User: The target is an RNA-binding protein from Bacteroidota, possibly just one domain of it: MKSKIRKFEPQSVSKVLDEIIQSKALNNGITNARINELWFKLMGNNIFNYTEKISLKGKTLFVSLNNAALREELNYGKERIKKMINDQLGKETIGKVVLC

The starting antibody Fv, with heavy (H:) and light (L:) chains each numbered sequentially, is: VH: DVQLQESGPSLVKPSQTLSLTCSVTGDPDRILFLSWIRKFPGNRLEYMGFVTLSGRASYNPSLKSRISITRDTSKNQYYLDLNSVTTEDTATYYCANYLLDYWGQGTLVTVSA VL: DIVLTQSPATLSVTPGNSVSLSCRASQSIYSLLHWYQQKSHESPRLLIKYASSLESGIPSRFSGSGSGTDFTLSINSVETEDFGMYFCQQSDDYPVTFGGGTKLEIK

Modelled complex:
């Protein structure tokens, strides 16, 4: 099994995300790679190091953290996290953030 | 867009407490944790600490007995208090997003008699 | 604390030439090294994240390389607007620390 190594490439996030959101066949088509990249960008390496798994199911973002104190702190900011992610995605793609 | 602006006295006497405010305008919900950094004469930068949304703070161990970083969520303001200052605390003080990707303009504080 | 040592302290260059600035860490920080530019009377400006990732809006003449303990910021064909201070910063261990800076000045 070979993981694909992706170069981080600058791109027009708004244009790509508009195509994804406008396609009903891709309504939940945001890849795990894209969501992980966005989480890393918005939270930084230290928070990412405590992140075990992140996934988007429907409009609910699930973030598994392996540090209880960090989970509690981020829970205070989950509405801000939701806003930060949606601003990068261009619309209200995320309806709820669950930290587990 | 988020805007960060430091404010406070430009002159503080030795042994007093240096108190600064960081005001967040534009889109304050873009700030998750807020950091303070200072730049000494001679261009040395020192990370001072940060405060979280719940109000918990983490400090550079070099300052931990003298520093307090707090916040007021209703005012979108963050505060730095540095106790028992000396002339060696003369610096330009910045607030910034905790990722240090976005900084305020900075405010020079001189500590002298 | 992780010590970041920048060299040279001052680098004089004629516009149009290329330069490299060095940052050395006292222990491995993997690729958790970032580069900033600071011009007189301005706040630091993020140029490069994670050793080599160019920040949005930064000219492509800037590039970063390295991992572990040795890192390089390169500026191809220096322009007059590039003169100023350059700092490296690590995010591997708390507290985050900065290098002492390299002053890039006109020759």
């Amino acid at each position: 099994m070979k993981s694909k190594i992706r170069k981080f490439e600058p791109q027009s996030v708004s244009k790509v995300l508009d195509e994804i959101i406008q396609s009903k066949a891709l309504n939940n088509g945001i890849t795990n790679a894209r969501i992980n990249e966005l989480w890393f960008k918005l939270m930084g390496n230290n928070i990412f190091n405590y992140t075990e798994k992140i996934s988007l199911k429907g409009k609910t973002l699930f973030v598994s953290l392996n540090n209880a104190a960090l989970r509690e702190e981020l829970n205070y900011g989950k509405e801000r996290i939701k806003k930060m992610i949606n601003d990068q995605l261009g619309k209200e793609t995320i309806g709820k953030v669950v930290l587990c | 867009d988020v805007q960060l602006q430091e404010s406070g006295p430009s002159l503080v006497k030795p042994s007093q407490t240096l108190s600064l405010t960081c005001s967040v305008t534009g889109d304050p919900d873009r700030i998750l944790f807020l950091s303070w950094i200072r730049k000494f004469p001679g261009n040395r930068l020192e990370y001072m600490g940060f405060v979280t949304l719940s109000g918990r703070a983490s400090y550079n161990p070099s300052l931990k007995s003298r520093i307090s970083i707090t916040r007021d969520t209703s005012k979108n303001q963050y505060y730095l208090d540095l106790n028992s200052v000396t002339t060696e605390d003369t610096a330009t003080y910045y607030c910034a997003n905790y990722l240090l990707d976005y900084w305020g303009q900075g405010t020079l504080v001189t500590v002298s008699a | 604390d992780i010590v970041l040592t920048q060299s040279p302290a001052t680098l004089s260059v004629t516009p149009g030439n290329s330069v490299s600035l060095s940052c050395r860490a006292s222990q491995s920080i993997y690729s958790l090294l970032h580069w900033y530019q600071q011009k007189s009377h301005e706040s630091p400006r993020l140029l490069i994240k994670y050793a080599s990732s160019l920040e949005s809006g930064i000219p492509s003449r800037f590039s970063g390389s390295g991992s572990g303990t040795d890192f390089t910021l390169s500026i191809n064909s220096v322009e007059t607007e590039d003169f100023g201070m350059y700092f490296c910063q690590q995010s591997d261990d708390y507290p985050v620390t900065f290098g002492g800076g390299t002053k890039l000045e006109i020759k």

Model: All structures and binding changes here are computed predictions, not observations.

User: Would H:F33D, H:Y98H, L:Y50S and L:S91L together compromise the hold on the target?

Model: Yes, the predicted hold is far weaker, with no reliable pose. In the baseline, L:Y50 rests against target F40 and N45 and hydrogen-bonds to the N45 backbone, while L:S91 also bonds to N45. H:F33 grazes target I47 and L74, and H:Y98 grazes M43 and I47. Losing three aromatic side chains near this largely nonpolar surface may be costly, but no single mutation can be blamed.

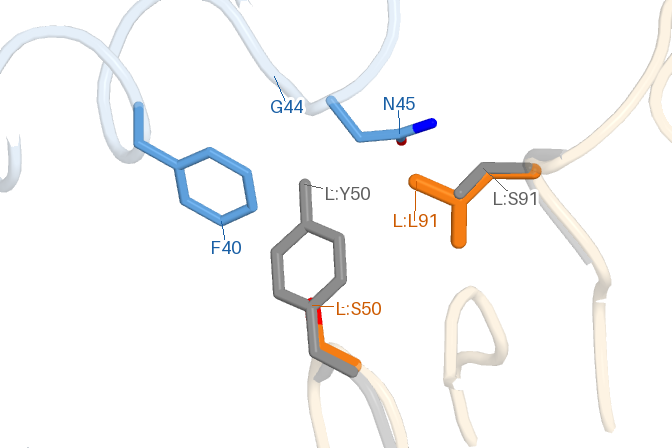
L:Y50S and L:S91L are overlaid on the earlier pose near target F40, G44 and N45, with old side chains gray, new ones orange and target residues blue. Throughout, dashed lines are the polar contacts of just the one model drawn; the text goes by what most predictions agree on, which may be fewer bonds.

User: Tell me plainly whether H:F33M, H:T52V and L:L32N help or harm.

Model: They harm predicted binding severely, leaving the pose uncertain. Valine resembles H:T52 in shape but lacks the hydroxyl to bond with target E73, which could matter. The variant also removes the H:F33 ring and makes L:L32, which lies against target N45, polar.

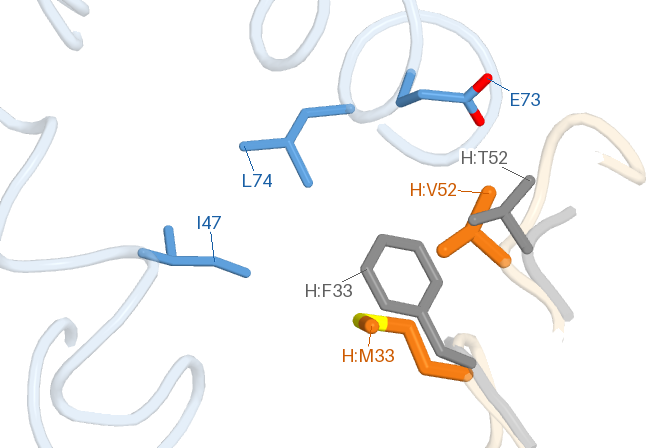
H:F33M and H:T52V are overlaid near target I47, E73 and L74.

User: What would you anticipate from H:D29K, H:L32A and H:F33G?

Model: A large predicted decline, without a dependable pose. H:D29 lies against target R80 and K83 and forms a salt bridge with R80, so lysine there may be repelled. The other mutations strip away the leucine covering target M43 and the ring beside it.

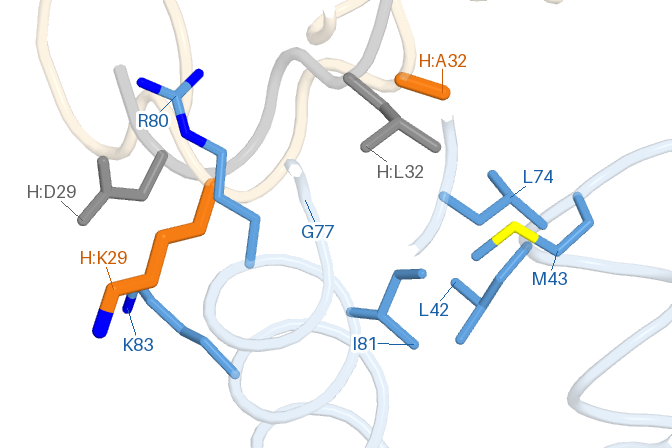
H:D29K and H:L32A are overlaid near target M43, R80 and K83.

User: Where does H:I31Q stand relative to the baseline?

Model: Far behind in predicted binding, with no settled pose. H:I31 bonds to target R80 through its backbone, which glutamine could also do, so the contacts don't explain this. Perhaps isoleucine supports the shape of CDR-H1.

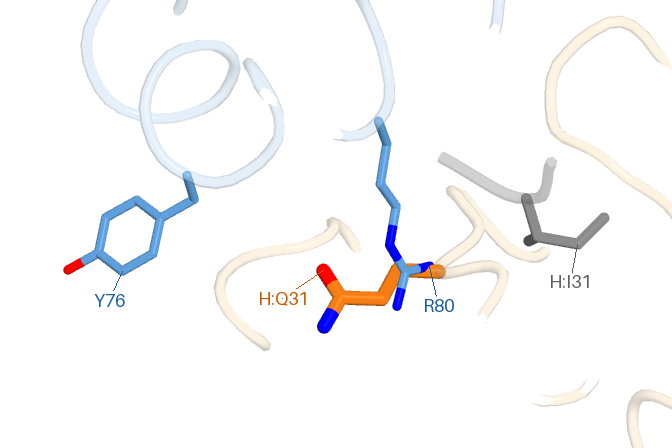
H:I31Q is overlaid near target Y76 and R80.

User: Is H:S54R likely to loosen the hold?

Model: Unlikely; the predicted hold stays about the same. In CDR-H2, serine hydrogen-bonds to target E73 and sits against Y76. Arginine keeps the Y76 contact and forms salt bridges with E72 and E73. It suits that acidic patch, but the cost of immobilizing and desolvating it may cancel the benefit.

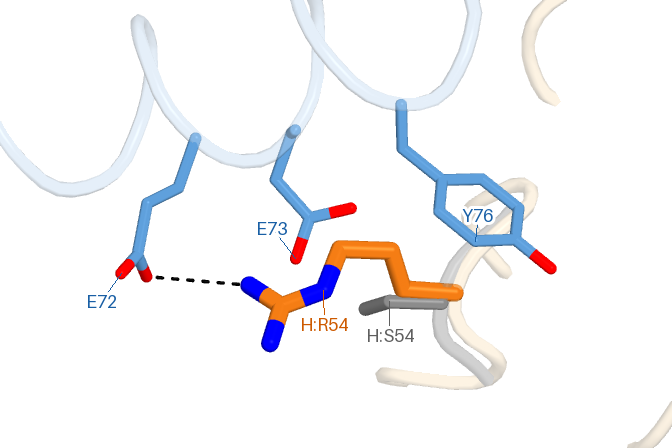
H:S54R is shown with target E72, E73 and Y76.

User: Do H:L53Q, H:S54Y and L:Y50S help or harm?

Model: They do major harm in the prediction, and no trustworthy pose emerges. H:L53 offers a nonpolar surface to target Y76 and R80, which glutamine may match poorly. Bulky tyrosine replaces the serine bonded to target E73, and the L:Y50 ring at F40 goes again. Their shares cannot be separated.

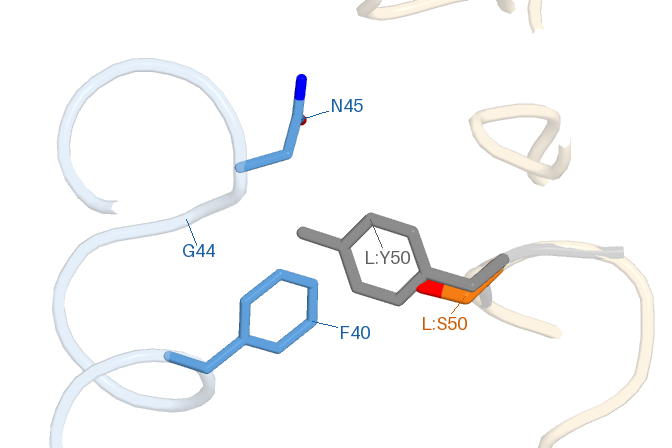
L:Y50S is overlaid near target F40, G44 and N45.

User: What do you expect of H:R30K, H:L32A and L:D92S?

Model: A steep computed decline, with the pose unresolved. H:R30 pairs with target D87, and lysine at least retains its charge. L:D92 only brushes target N46. Shortening H:L32 over target M43 is a plausible cause, though it is not isolated.

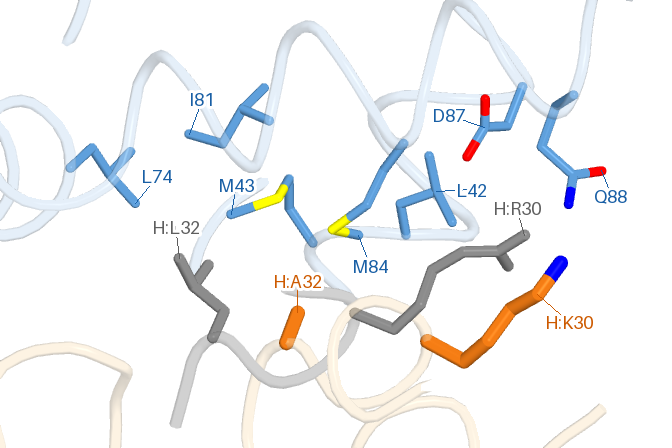
H:L32A and H:R30K are shown near target M43, M84 and D87.

User: How does a variant with H:D29S, H:S54M and L:S91L compare?

Model: It is predicted to be level with the baseline. H:S29 still touches target R80 and K83 but loses the salt bridge, L:L91 gives up the bonds to N45, and H:L32 slips off M43. Meanwhile, H:M54 lies along target E72, E73 and Y76, the backbones of H:L53 and H:M54 bond to E73, and L:D92 pairs with K4. Gains and losses may balance, and the starting design remains the baseline.

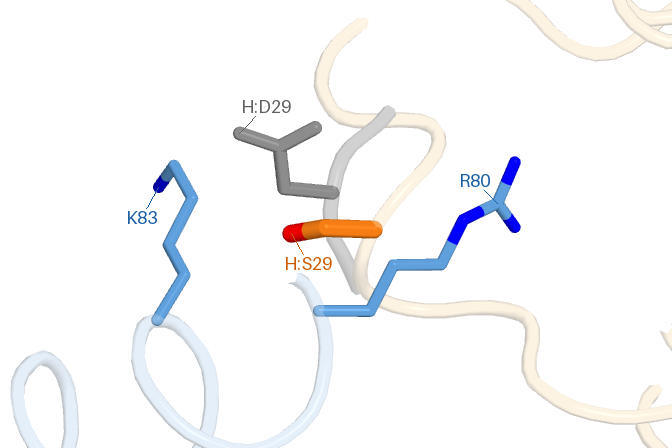
H:D29S is shown with target R80 and K83.

User: Would L:L32F compromise the hold?

Model: Unlikely; the hold is predicted to tighten, and this becomes the baseline. The CDR-L1 phenylalanine keeps leucine's contact with target N45 and also reaches F8, while L:S91 gains a backbone hydrogen bond to target N46. The broader ring probably fills this space better.

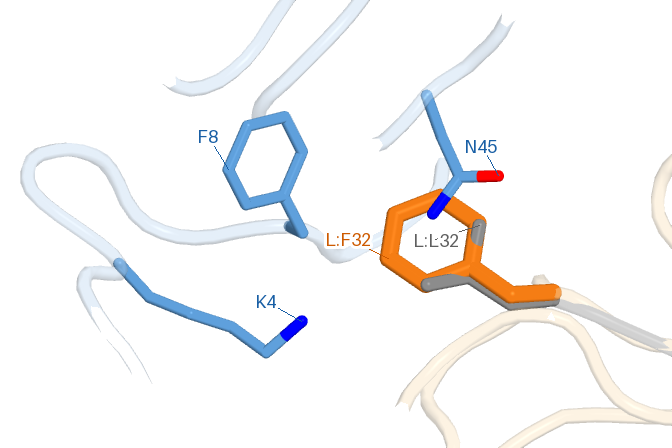
L:L32F is shown with target K4, F8 and N45.

User: Plainly, do H:R30S, H:F33W, H:S54R and H:D101E help or harm?

Model: They help predicted binding, and all four carry forward. H:W33 sits against target I47, L70 and E73, where phenylalanine made only glancing contact. In the baseline pose H:R30 lies near the positive target K83, so serine may relieve repulsion. H:R54 pairs with target E72, H:E101 just reaches K41, and H:L99 adds contact with G44. H:S54R was neutral alone, which suggests the others matter, without singling one out.

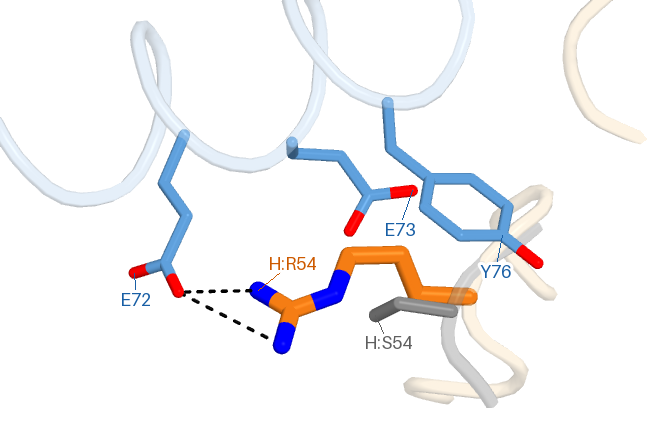
H:S54R is shown with target E72, E73 and Y76.

User: What would you anticipate from H:W33F, H:R54S, L:Y30S and L:D92K?

Model: Essentially no predicted change, so the baseline stays. The heavy-chain reversions give up contact with target I47 and L70 and the E72 salt bridge, although serine regains its side-chain bond to E73. L:S30 loses tyrosine's contact with target K7, and L:K92, like aspartate, only skims N45 and N46. Framework H:R71 no longer sits close to target R80, possibly offsetting the losses by easing repulsion.

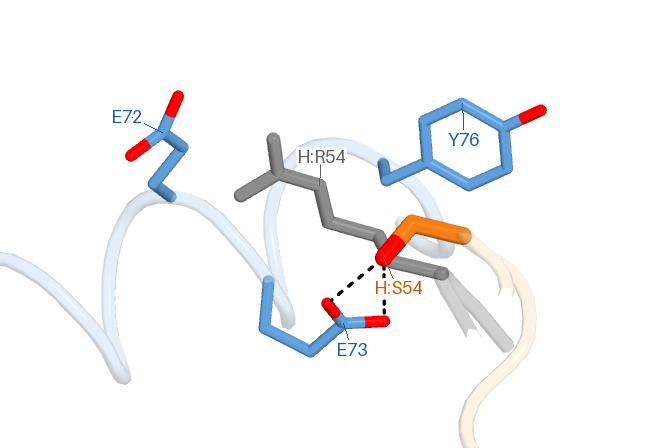
H:R54S is shown with target E72, E73 and Y76.

User: Where does L:Y50H stand?

Model: Behind the baseline in predicted binding. This CDR-L2 tyrosine touches target P10, F40 and N45 and bonds to the N45 backbone. Histidine retains only F40, which L:F32 now touches too. The smaller ring seems to lack the reach to supply both packing and the hydrogen bond.

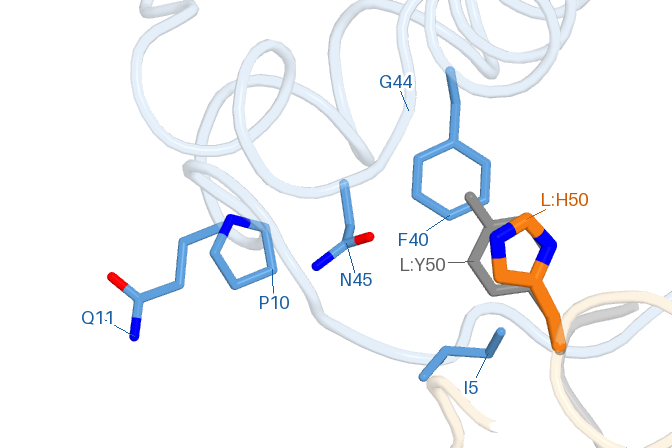
L:Y50H is shown with target P10, F40 and N45.

User: Would H:T52H, H:E101Q and L:F32Y weaken the hold?

Model: Yes, drastically in the prediction, with no credible pose. Histidine may be too bulky where H:T52 meets target E73, and tyrosine adds a hydroxyl where L:F32 fits against F8 and N45. Glutamine removes a charge only loosely engaged with target K41. The cause remains unresolved.

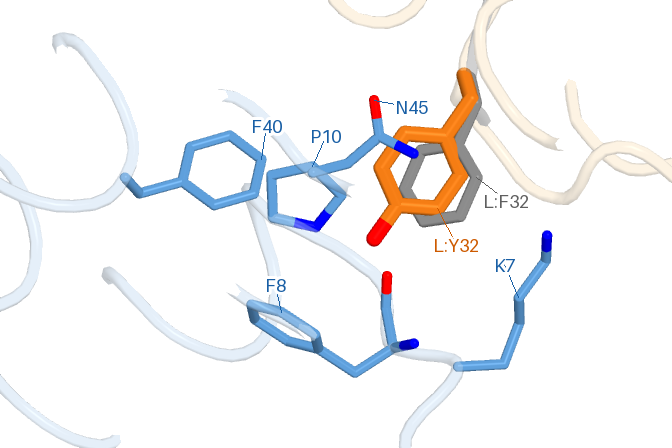
L:F32Y is overlaid near target F8, F40 and N45.

User: Do H:L34V, L:Y30S and L:D92K help or harm?

Model: They help predicted binding and join the baseline. Neither leucine nor valine at H:34 steadily touches the target, L:S30 drops the contact with target K7, and L:K92 stays peripheral, so direct contacts explain little. However, H:W33 now reaches target L74, and H:R71 again no longer lies near R80. Valine might reposition the neighboring tryptophan, but the earlier variant with this light-chain pair also differed at H:33 and H:54, so credit is uncertain.

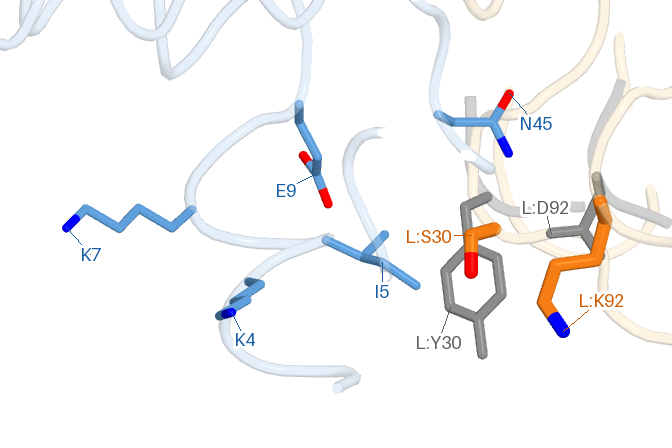
L:D92K and L:Y30S are shown near target K4, K7 and N45.

User: What do you expect from H:D27G, H:L99T, L:Y50D and L:S52N?

Model: A large predicted decline, with no convincing pose. Glycine removes the H:D27 salt bridge to target K83, along with its unfavorable proximity to D87. Threonine shortens the CDR-H3 leucine covering target M43 and G44, and aspartate puts a charge where the L:Y50 ring meets F40. L:S52 has no steady contact to lose. Lost nonpolar packing is a plausible explanation.

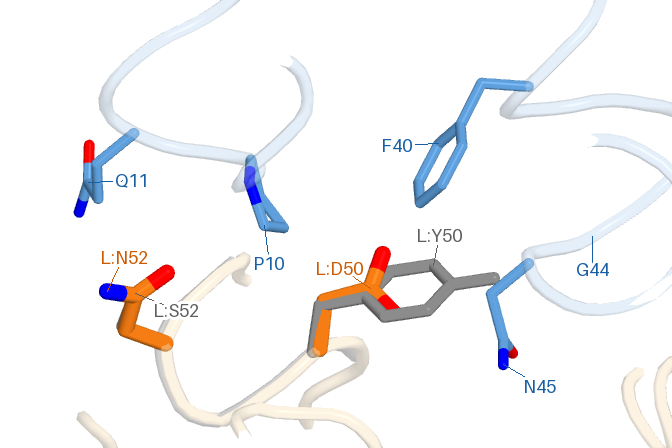
L:Y50D and L:S52N are overlaid near target P10, F40 and N45.

User: Which design is best overall?

Model: The one carrying H:R30S, H:F33W, H:L34V, H:S54R, H:D101E, L:Y30S, L:L32F and L:D92K. It has a confidently modeled interface and is predicted to bind far better than the start: VH: DVQLQESGPSLVKPSQTLSLTCSVTGDPDSILWVSWIRKFPGNRLEYMGFVTLRGRASYNPSLKSRISITRDTSKNQYYLDLNSVTTEDTATYYCANYLLEYWGQGTLVTVSA VL: DIVLTQSPATLSVTPGNSVSLSCRASQSISSFLHWYQQKSHESPRLLIKYASSLESGIPSRFSGSGSGTDFTLSINSVETEDFGMYFCQQSKDYPVTFGGGTKLEIK

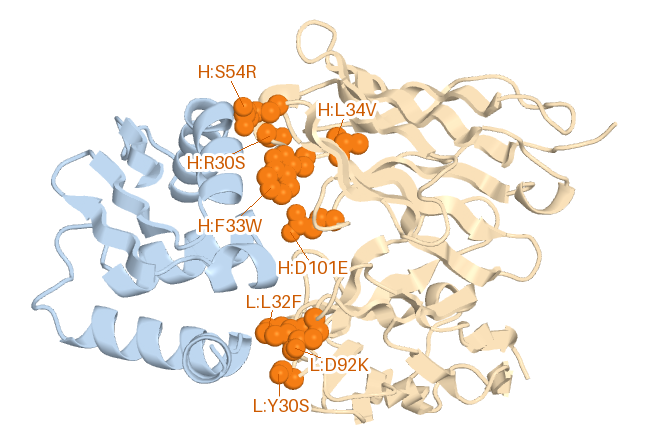
The final complex shows the target in pale blue, the binder in pale orange and the changed side chains as orange spheres.

User: What does this target want from a binder?

Model: The predictions favor aromatic side chains around target F40 and N45: tyrosine at L:50 and phenylalanine at L:32, each supported by a single-mutation comparison. For the nonpolar surface of target M43, I47, L70 and L74, they favor leucines at H:32 and H:99 and tryptophan at H:33, though that evidence comes from combined mutations.

Target E72 and E73 are met by the H:T52 hydroxyl and arginines at H:54 and H:56, while H:L53 rests on Y76 and R80. Target R80 and K83 are met by aspartates at H:27 and H:29 and the CDR-H1 backbone. H:54 accommodates varied side chains, and H:D29 and L:S91, which bonds to target N45 and N46, can be replaced in at least one combination.

The predictions argue against shrinking L:Y50 or putting glutamine at H:31 and, less certainly, against trimming the interface leucines, replacing H:T52 or placing positive charge beside target R80 and K83. Extra salt bridges alone do not guarantee better predicted binding.